The surface this nanobody is meant to cover lies on the ribosomal silencing factor RsfS from Spirochaetota. It spans several strands, the loops around them and a neighboring helical stretch, mixing aromatic and aliphatic side chains with charged ones. All structures and binding effects described here are predicted by computation, and none has been measured.

Target sequence: MKRAALALAEEISSHKGENTVLIDLTGKSSWTDYFLISTVNSLGHLKGMVRNVKERLAELGVELLQRHKRIGEDGWELIDCGFLVIHLMTKEMRDFYDLERLWFEGDVIFRE

Starting nanobody: EVQLVESGGGLVQAGGSLRLSCVASGITRRVLFQAWYRQPPGNERDWVATILLHLENYADSVKGRFTVSRDNAKNTLYLQMNSLEPEDTATYYCWDRLNKIWGQGTLVTVSS

Computed backbone of the complex, before any changes:
């Protein structure tokens, strides 16, 4: 589980996701074990990143709990793998929702 | 099919309180990220509050007056609204990010 979460963080960072942070919530949350957040620079970047992430998850044998029919046109896509929750957000959306408070709820195990 | 139904709206005097409820039904996937929005008459929807896991975020205009919470056993999202002001008059909607669905809204009218 942890290795797969780290692989996704590296995948996102290698595809120019900015401020990529992976938080280990193991034992501290009933909803998920890992929370991954990254910033994309455009809707086109978001769409490409969603595709890359889904392909990487398939390579790792990780199943999605729900498939979305449309990629978020508001600059934010949430990908739920159960043990791992991924937020891909434009800077505007990330600043607006202020998700960085999650840093204090668990252990940051990846940051670029 | 997932549906969100808001209730608890009504007419209240300035300085008063209301508690809104949003009950989710037909959920076949877990609920991770929910929010309250409001649409004042003749205006666009504005964000009010977000709950992610147990983390709460609020728009500046409602901080200290509104509290968002969630009862997972009842699959219900709440908005406690205190010290209401006439500018809080709006139709209030709940929203689920993962399922990308909106409720039908509940009207709150705050009179002076």
């Amino acid at each position: 589980m942890k290795r797969a979460a780290l692989a996704l963080a590296e995948e996102i960072s290698s595809h120019k996701g900015e401020n990529t942070v992976l938080i280990d919530l193991t034992g501290k949350s009933s909803w998920t074990d890992y929370f991954l957040i990254s910033t994309v620079n455009s809707l086109g970047h978001l769409k490409g990143m969603v595709r890359n992430v889904k392909e990487r998850l398939a390579e790792l044998g990780v199943e999605l709990l729900q498939r979305h029919k449309r990629i978020g046109e508001d600059g934010w896509e949430l990908i739920d793998c159960g043990f791992l929750v991924i937020h891909l957000m434009t800077k505007e959306m990330r600043d607006f929702y202020d998700l960085e408070r999650l840093w204090f709820e668990g252990d940051v195990i990846f940051r670029e | 099919e997932v549906q969100l139904v808001e209730s608890g709206g009504g007419l209240v005097q300035a300085g008063g309180s209301l508690r809104l409820s949003c009950v989710a039904s037909g959920i076949t996937r877990r609920v991770l990220f929910q929010a309250w929005y409001r649409q004042p008459p003749g205006n666009e929807r504005d964000w009010v509050a977000t709950i992610l896991l147990h983390l709460e975020n609020y728009a500046d205009s409602v901080k200290g007056r509104f509290t968002v919470s969630r009862d997972n056993a009842k699959n219900t999202l709440y908005l406690q609204m205190n010290s209401l002001e006439p500018e809080d008059t709006a139709t209030y909607y709940c929203w689920d990010r993962l399922n990308k669905i909106w409720g039908q809204g509940t009207l709150v009218t705050v009179s002076s």

Residues are numbered sequentially along each chain, without an antibody numbering scheme. The starting design has no reliably predicted position on the target. Each variant is made from, and compared with, the best design so far.

## Variant 1

The mutations L to R at position 55 in CDR2 and N to T at position 99 in CDR3 are computed to be unfavorable. Neither version docks reliably, so contacts offer no explanation. The starting design is retained.

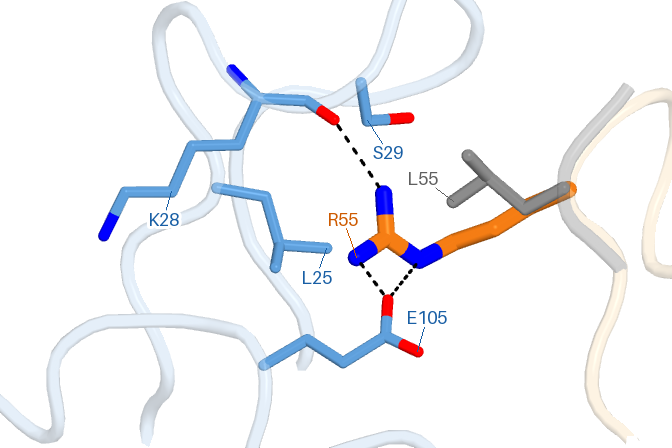
L to R at position 55 near target L25, K28 and E105, with the old binder overlaid on the new pose (old side chain gray, new orange, target blue). Only one of the repeated predictions is pictured each time, with dashes for its possible hydrogen bonds; the text goes by what most predictions agree on, which may be fewer bonds.

## Variant 2

In CDR1, L to F at position 32 and F to Y at position 33 are together computed to be unfavorable. The added aromatic bulk and hydroxyl leave the pose uncertain, and both are dropped.

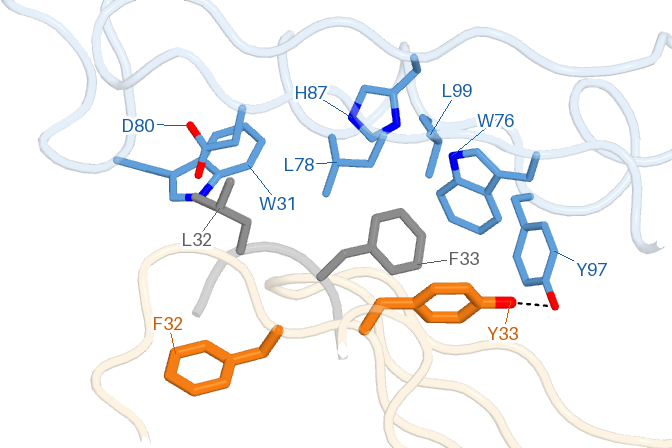
L to F at position 32 and F to Y at 33, near target W31, W76 and L78.

## Variant 3

R to M at position 29 and V to M at position 31, both in CDR1, are computed to be neutral. Binder M31 grazes target W31, while binder M29 finds no lasting partner. Neither is kept.

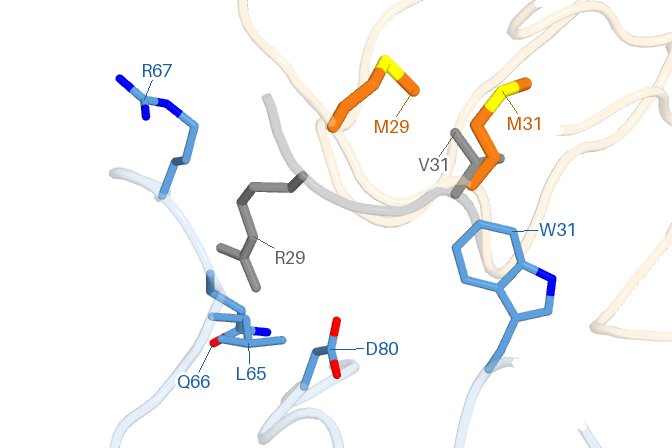
R to M at position 29 and V to M at 31, near target W31, L65 and Q66.

## Variant 4

Two CDR2 mutations, L to I at position 53 and N to S at position 57, make no appreciable computed difference. Both roughly preserve side-chain character, the pose stays unresolved, and the starting design remains.

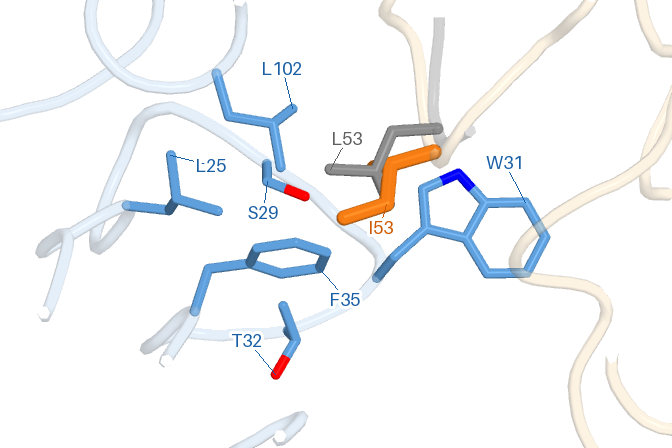
L to I at position 53, near target W31, F35 and L102.

## Variant 5

Pairing L to P at position 32 in CDR1 with R to Q at position 97 in CDR3 is computed to be neutral. Restricting the backbone and removing a charge yield no dependable pose, and the pair is set aside.

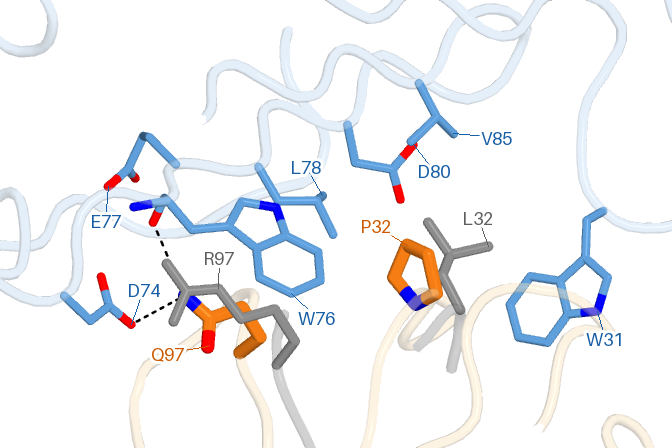
L to P at position 32 and R to Q at 97, near target W31, D74 and W76.

## Variant 6

R to Y at position 29 and R to V at position 30 in CDR1, with H to V at position 54 in CDR2, are computed to be unfavorable. The loops become more hydrophobic without settling on the target, and the variant is discarded.

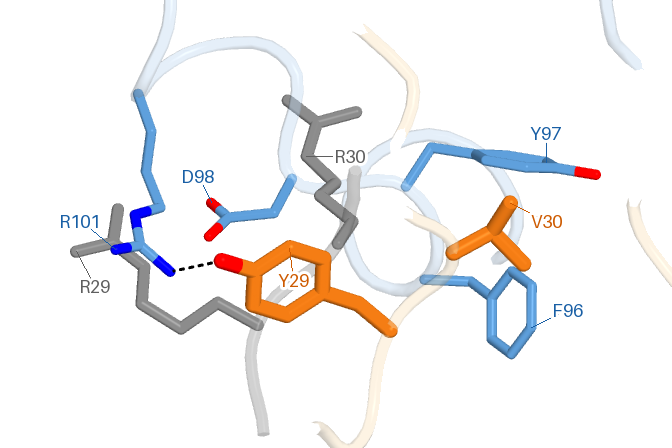
R to Y at position 29 and R to V at 30 near target F96 and Y97, with the old binder overlaid on the new pose.

## Variant 7

With R to I at position 30 and L to I at position 32, both in CDR1, the computed effect is unfavorable. No trustworthy pose shows why, and the starting design stands.

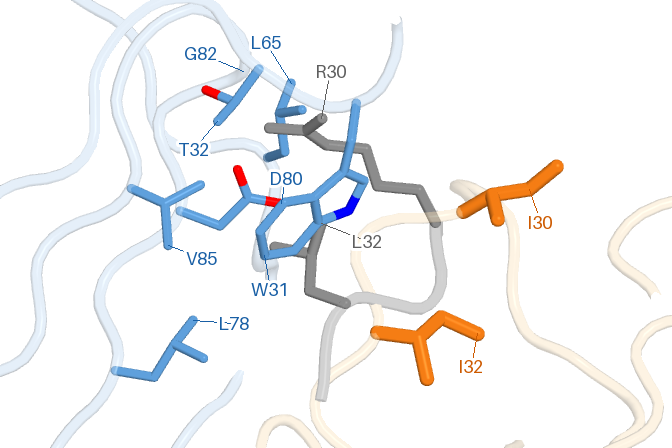
R to I at position 30 and L to I at 32, near target W31, L78 and D80.

## Variant 8

In CDR2, L to Y at position 53 and L to R at position 55 are computed to be favorable, and a well-defined pose appears. Binder Y53 nestles among target W31, F35, H87, L102 and W103 and hydrogen bonds to H87. Binder R55 lies against target L102 and hydrogen bonds to the backbone of target Y97 and D98.

Tyrosine plausibly suits this pocket because it offers both a ring for the hydrophobic walls and a hydroxyl for the histidine. Arginine at 55 did not produce a pose in variant 1, which suggests it is insufficient alone. Both mutations are carried forward.

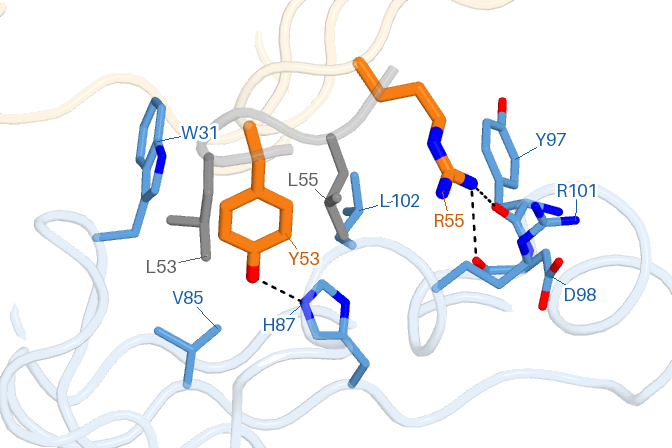
L to Y at position 53 and L to R at 55, near target W31, H87, Y97 and L102.

## Variant 9

Y to R at position 53 in CDR2, with L to I at position 98 in CDR3, is computed to be strongly unfavorable. The pose is no longer reliable, so neither the tyrosine's pocket contacts nor the packing of binder 98 on target Q66 and D80 can be recovered. Placing a charge in a largely hydrophobic pocket is the likelier cause. Variant 8 stays.

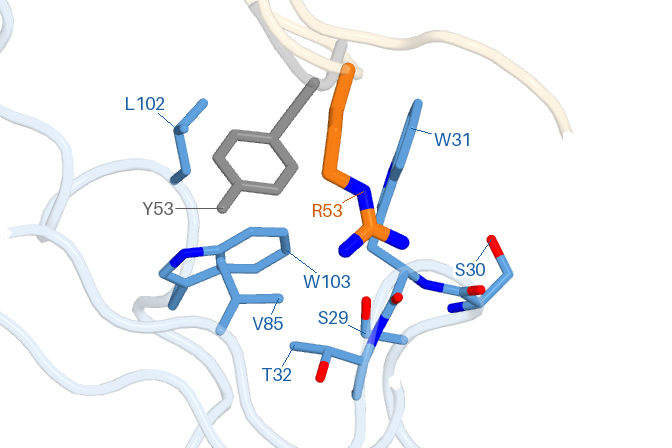
Y to R at position 53 near target W31, L102 and W103, overlaid on the earlier design's pose.

## Variant 10

L to V at position 52 and N to K at position 57 in CDR2, plus R to Q at position 97 in CDR3, are computed to be favorable. Binder V52 keeps the leucine's contacts with target W76, Y97 and L99. Where asparagine only brushed target Y97, binder K57 lies along target F96 and Y97 and hydrogen bonds to the F96 backbone.

Binder Q97 gives up a salt bridge to target D74 and packing on target W76, but retains the hydrogen bond to that tryptophan's backbone. Elsewhere, binder T50 gains a hydrogen bond to target Y97, and binder Y53 reaches target L99. A closer fit of CDR2 against the helical stretch may explain the gain. All three mutations are kept.

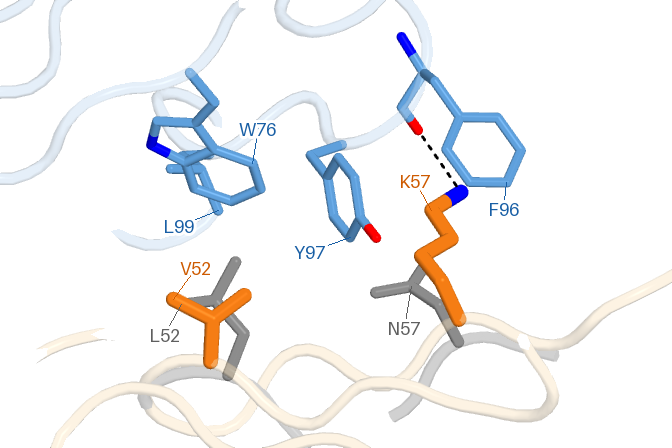
L to V at position 52 and N to K at 57, near target W76, F96 and Y97.

## Variant 11

Combining Q to M at position 34 in CDR1 with L to I at position 98 in CDR3 is computed to be favorable. Position 34 has no persistent target contact in either form, and binder I98 touches target Q66 and L78 as leucine did. Binder Q97 regains packing on target W76, but binder L32 leaves target L78 and V85, and binder R30 loses its hydrogen bond to the target G82 backbone. These shifts do not explain the improvement. Both mutations are adopted.

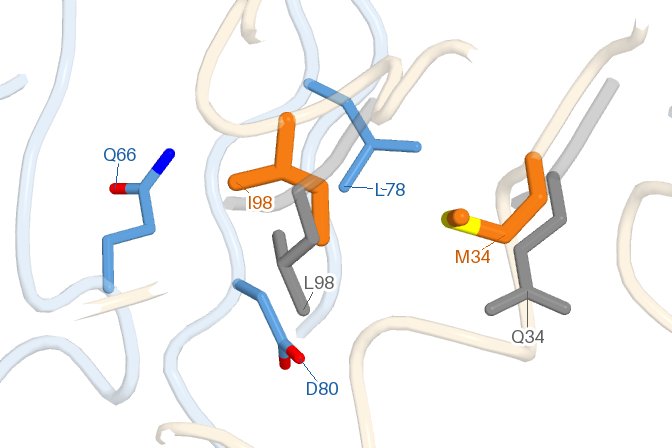
Q to M at position 34 and L to I at 98, near target Q66, L78 and D80.

## Variant 12

The computed effect of R to K at position 29 and R to H at position 30, in CDR1, is unfavorable. Both arginines formed salt bridges with target D80, and binder R29 also hydrogen bonded to the backbone of target W31 and G82. Binder K29 only skims target W31 and D80, and binder H30 has no stable contact. Losing both partners of the aspartate probably costs more than a new hydrogen bond between binder K100 and target R70 returns. The arginines stay.

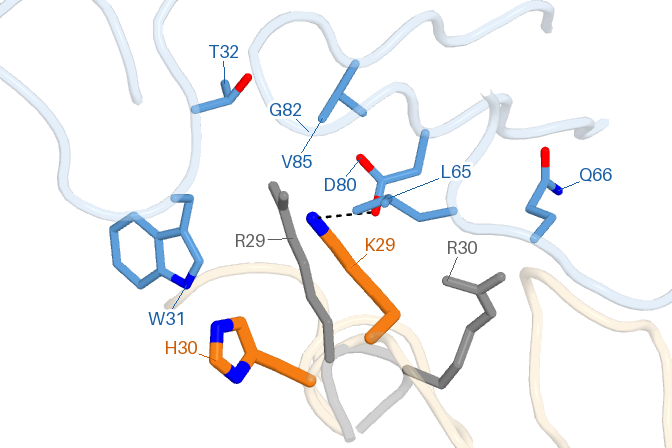
R to K at position 29 and R to H at 30, near target W31, D80 and G82.

## Variant 13

F to A at position 33 in CDR1 and N to T at position 99 in CDR3 are computed to be strongly favorable. Binder F33 rested on target L78, whereas alanine only brushes target W76 and L78, and binder L32 now returns to L78. Binder 99 trades packing and a backbone hydrogen bond at target H68 for packing on target Q66.

Removing the ring may let the loops sit better, though the contacts hardly account for so large a gain, and neither mutation is tested alone. This becomes the best design so far.

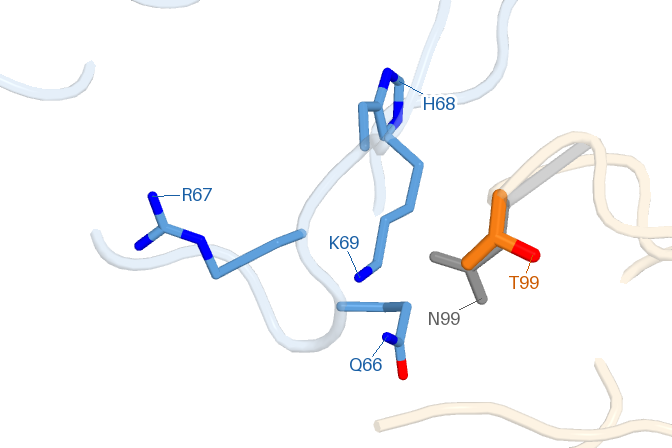
N to T at position 99, near target Q66, H68 and K69.

## Variant 14

Y to S at position 53 and R to G at position 55 in CDR2, with W to V at position 95 in CDR3, are computed to be strongly unfavorable. No dependable pose remains. Binder W95 only grazed target D74, so the likelier causes are the emptied pocket at binder 53 and the missing hydrogen bonds from binder 55, although the tryptophan could also support the nanobody's fold. None is retained.

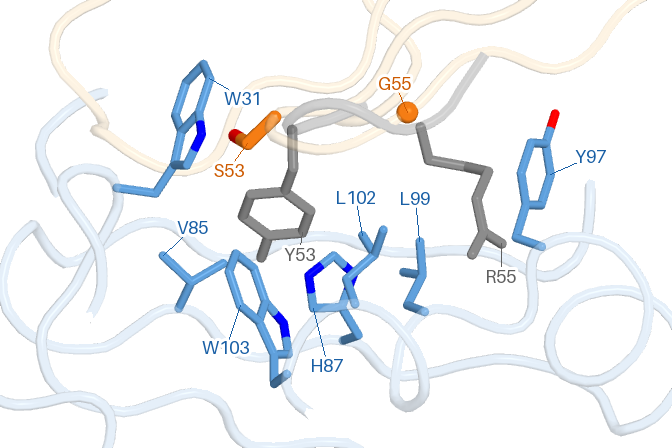
Y to S at position 53 and R to G at 55 near target H87, Y97 and L102, overlaid on the earlier design's pose.

## Variant 15

Together, I to A at position 27 in CDR1, Y to N at position 53 in CDR2 and T to S at position 99 in CDR3 are computed to be strongly unfavorable. Binder N53 reaches only target W103, and binder 27 and 99 loosen their contact with target Q66. Binder H54 and N72 pick up target W31, apparently without making up for the missing ring and its hydrogen bond to target H87. The variant is dropped.

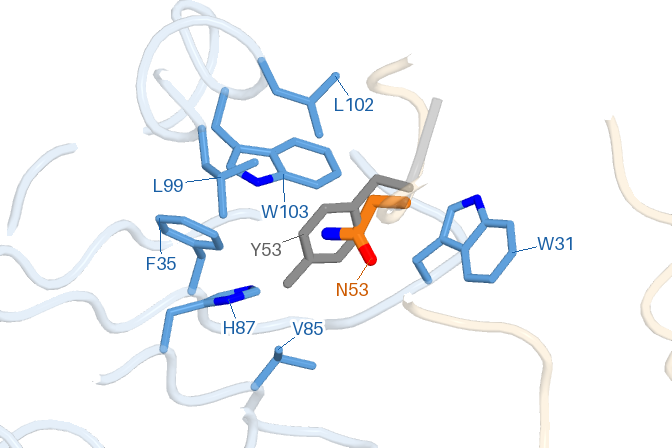
Y to N at position 53, near target F35, H87 and W103.

## Variant 16

A strongly unfavorable effect is computed for R to K at position 30 in CDR1, Y to M at position 53 in CDR2 and K to Q at position 100 in CDR3. The pose becomes uncertain. Besides removing the tyrosine, these mutations disturb binder R30's pairing with target D80 and remove the charge that binder K100 offered to target D74 and E77. Any of these could contribute, and variant 13 stays.

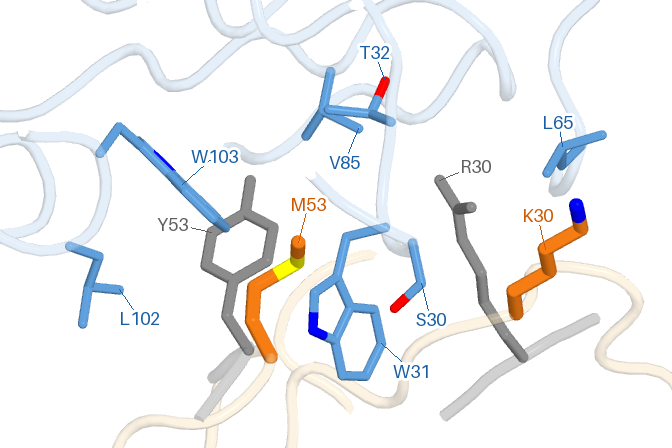
R to K at position 30 and Y to M at 53 near target W31, L102 and W103, overlaid on the earlier design's pose.

## Variant 17

R to K at position 29 in CDR1 and I to L at position 101 in CDR3 are computed to be neutral. Binder 29 goes from packing on target Q66 to grazing target L65, and binder 101 eases off target K69. Unlike in variant 12, binder R30 remains available for target D80, which may be why the lysine is tolerated. Neither mutation is kept.

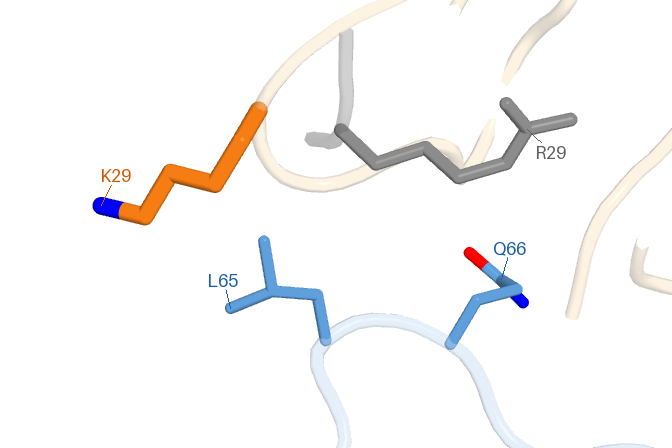
R to K at position 29, near target L65 and Q66.

## Variant 18

In CDR2, Y to L at position 53 and R to N at position 55 are computed to be strongly unfavorable. Binder L53 touches target W31 and W103 but misses F35, H87, L99 and L102. Binder N55 still meets target L102, without the arginine's backbone hydrogen bonds. The shorter side chains seem unable to reach the polar partners, and both are discarded.

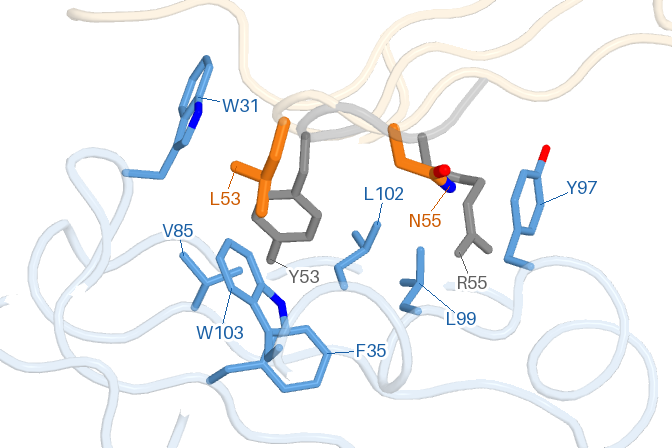
Y to L at position 53 and R to N at 55, near target W31, Y97 and L102.

## Variant 19

R to V at position 30 in CDR1 and I to L at position 98 in CDR3 leave the computed outcome essentially unchanged. Binder V30 still packs on target W31, while binder R29 takes over the hydrogen bond to its backbone and the salt bridge with target D80. This handover suggests that either arginine can serve. Binder L98 adds contacts with target H68 and D80, but binder Y53 loses target L99 and binder K100 loses target R70. The pair is not adopted.

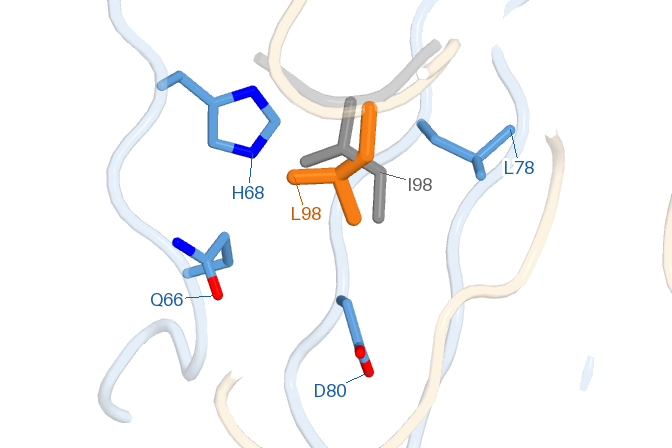
I to L at position 98, near target Q66, H68, L78 and D80.

## The resulting design

Variant 13 is the best overall, with a confidently modeled interface and a large computed advantage over the start. It carries the mutations of variants 8, 10, 11 and 13.

Final sequence: EVQLVESGGGLVQAGGSLRLSCVASGITRRVLAMAWYRQPPGNERDWVATIVYHREKYADSVKGRFTVSRDNAKNTLYLQMNSLEPEDTATYYCWDQITKIWGQGTLVTVSS

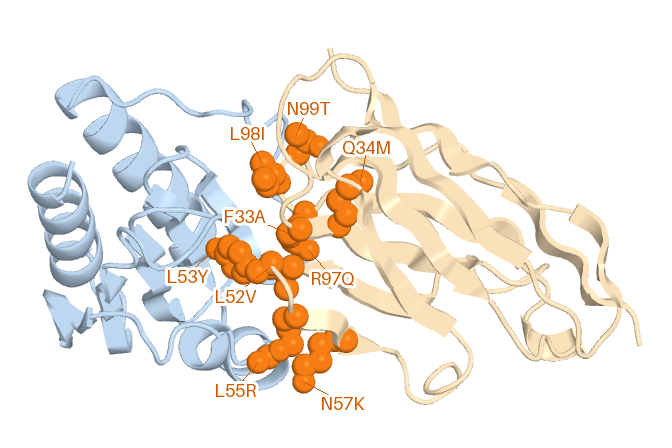
The final complex, with the target pale blue, the binder pale orange and the side chains that differ from the start as orange spheres.

## What the target asks of a binder

The predictions favor tyrosine at binder 53, filling the pocket around target W31, F35, L102 and W103 and hydrogen bonding to target H87. Every variant that replaces it is computed to be far worse, though each carries other mutations too. They also favor long hydrogen-bond donors nearby, binder R55 and K57, which reach the backbone of target F96 to D98.

Across the strands, the models favor an arginine at binder 29 or 30 for target D80, and place binder K100 by target D74 and E77. Aliphatic residues at binder 32, 52 and 98 cover target L78, V85, W76 and L99, and alanine at binder 33 is favored together with threonine at 99. The predictions argue against small, charged or nonaromatic residues at binder 53, against shortening binder 55 alongside them, and against removing both CDR1 arginines at once.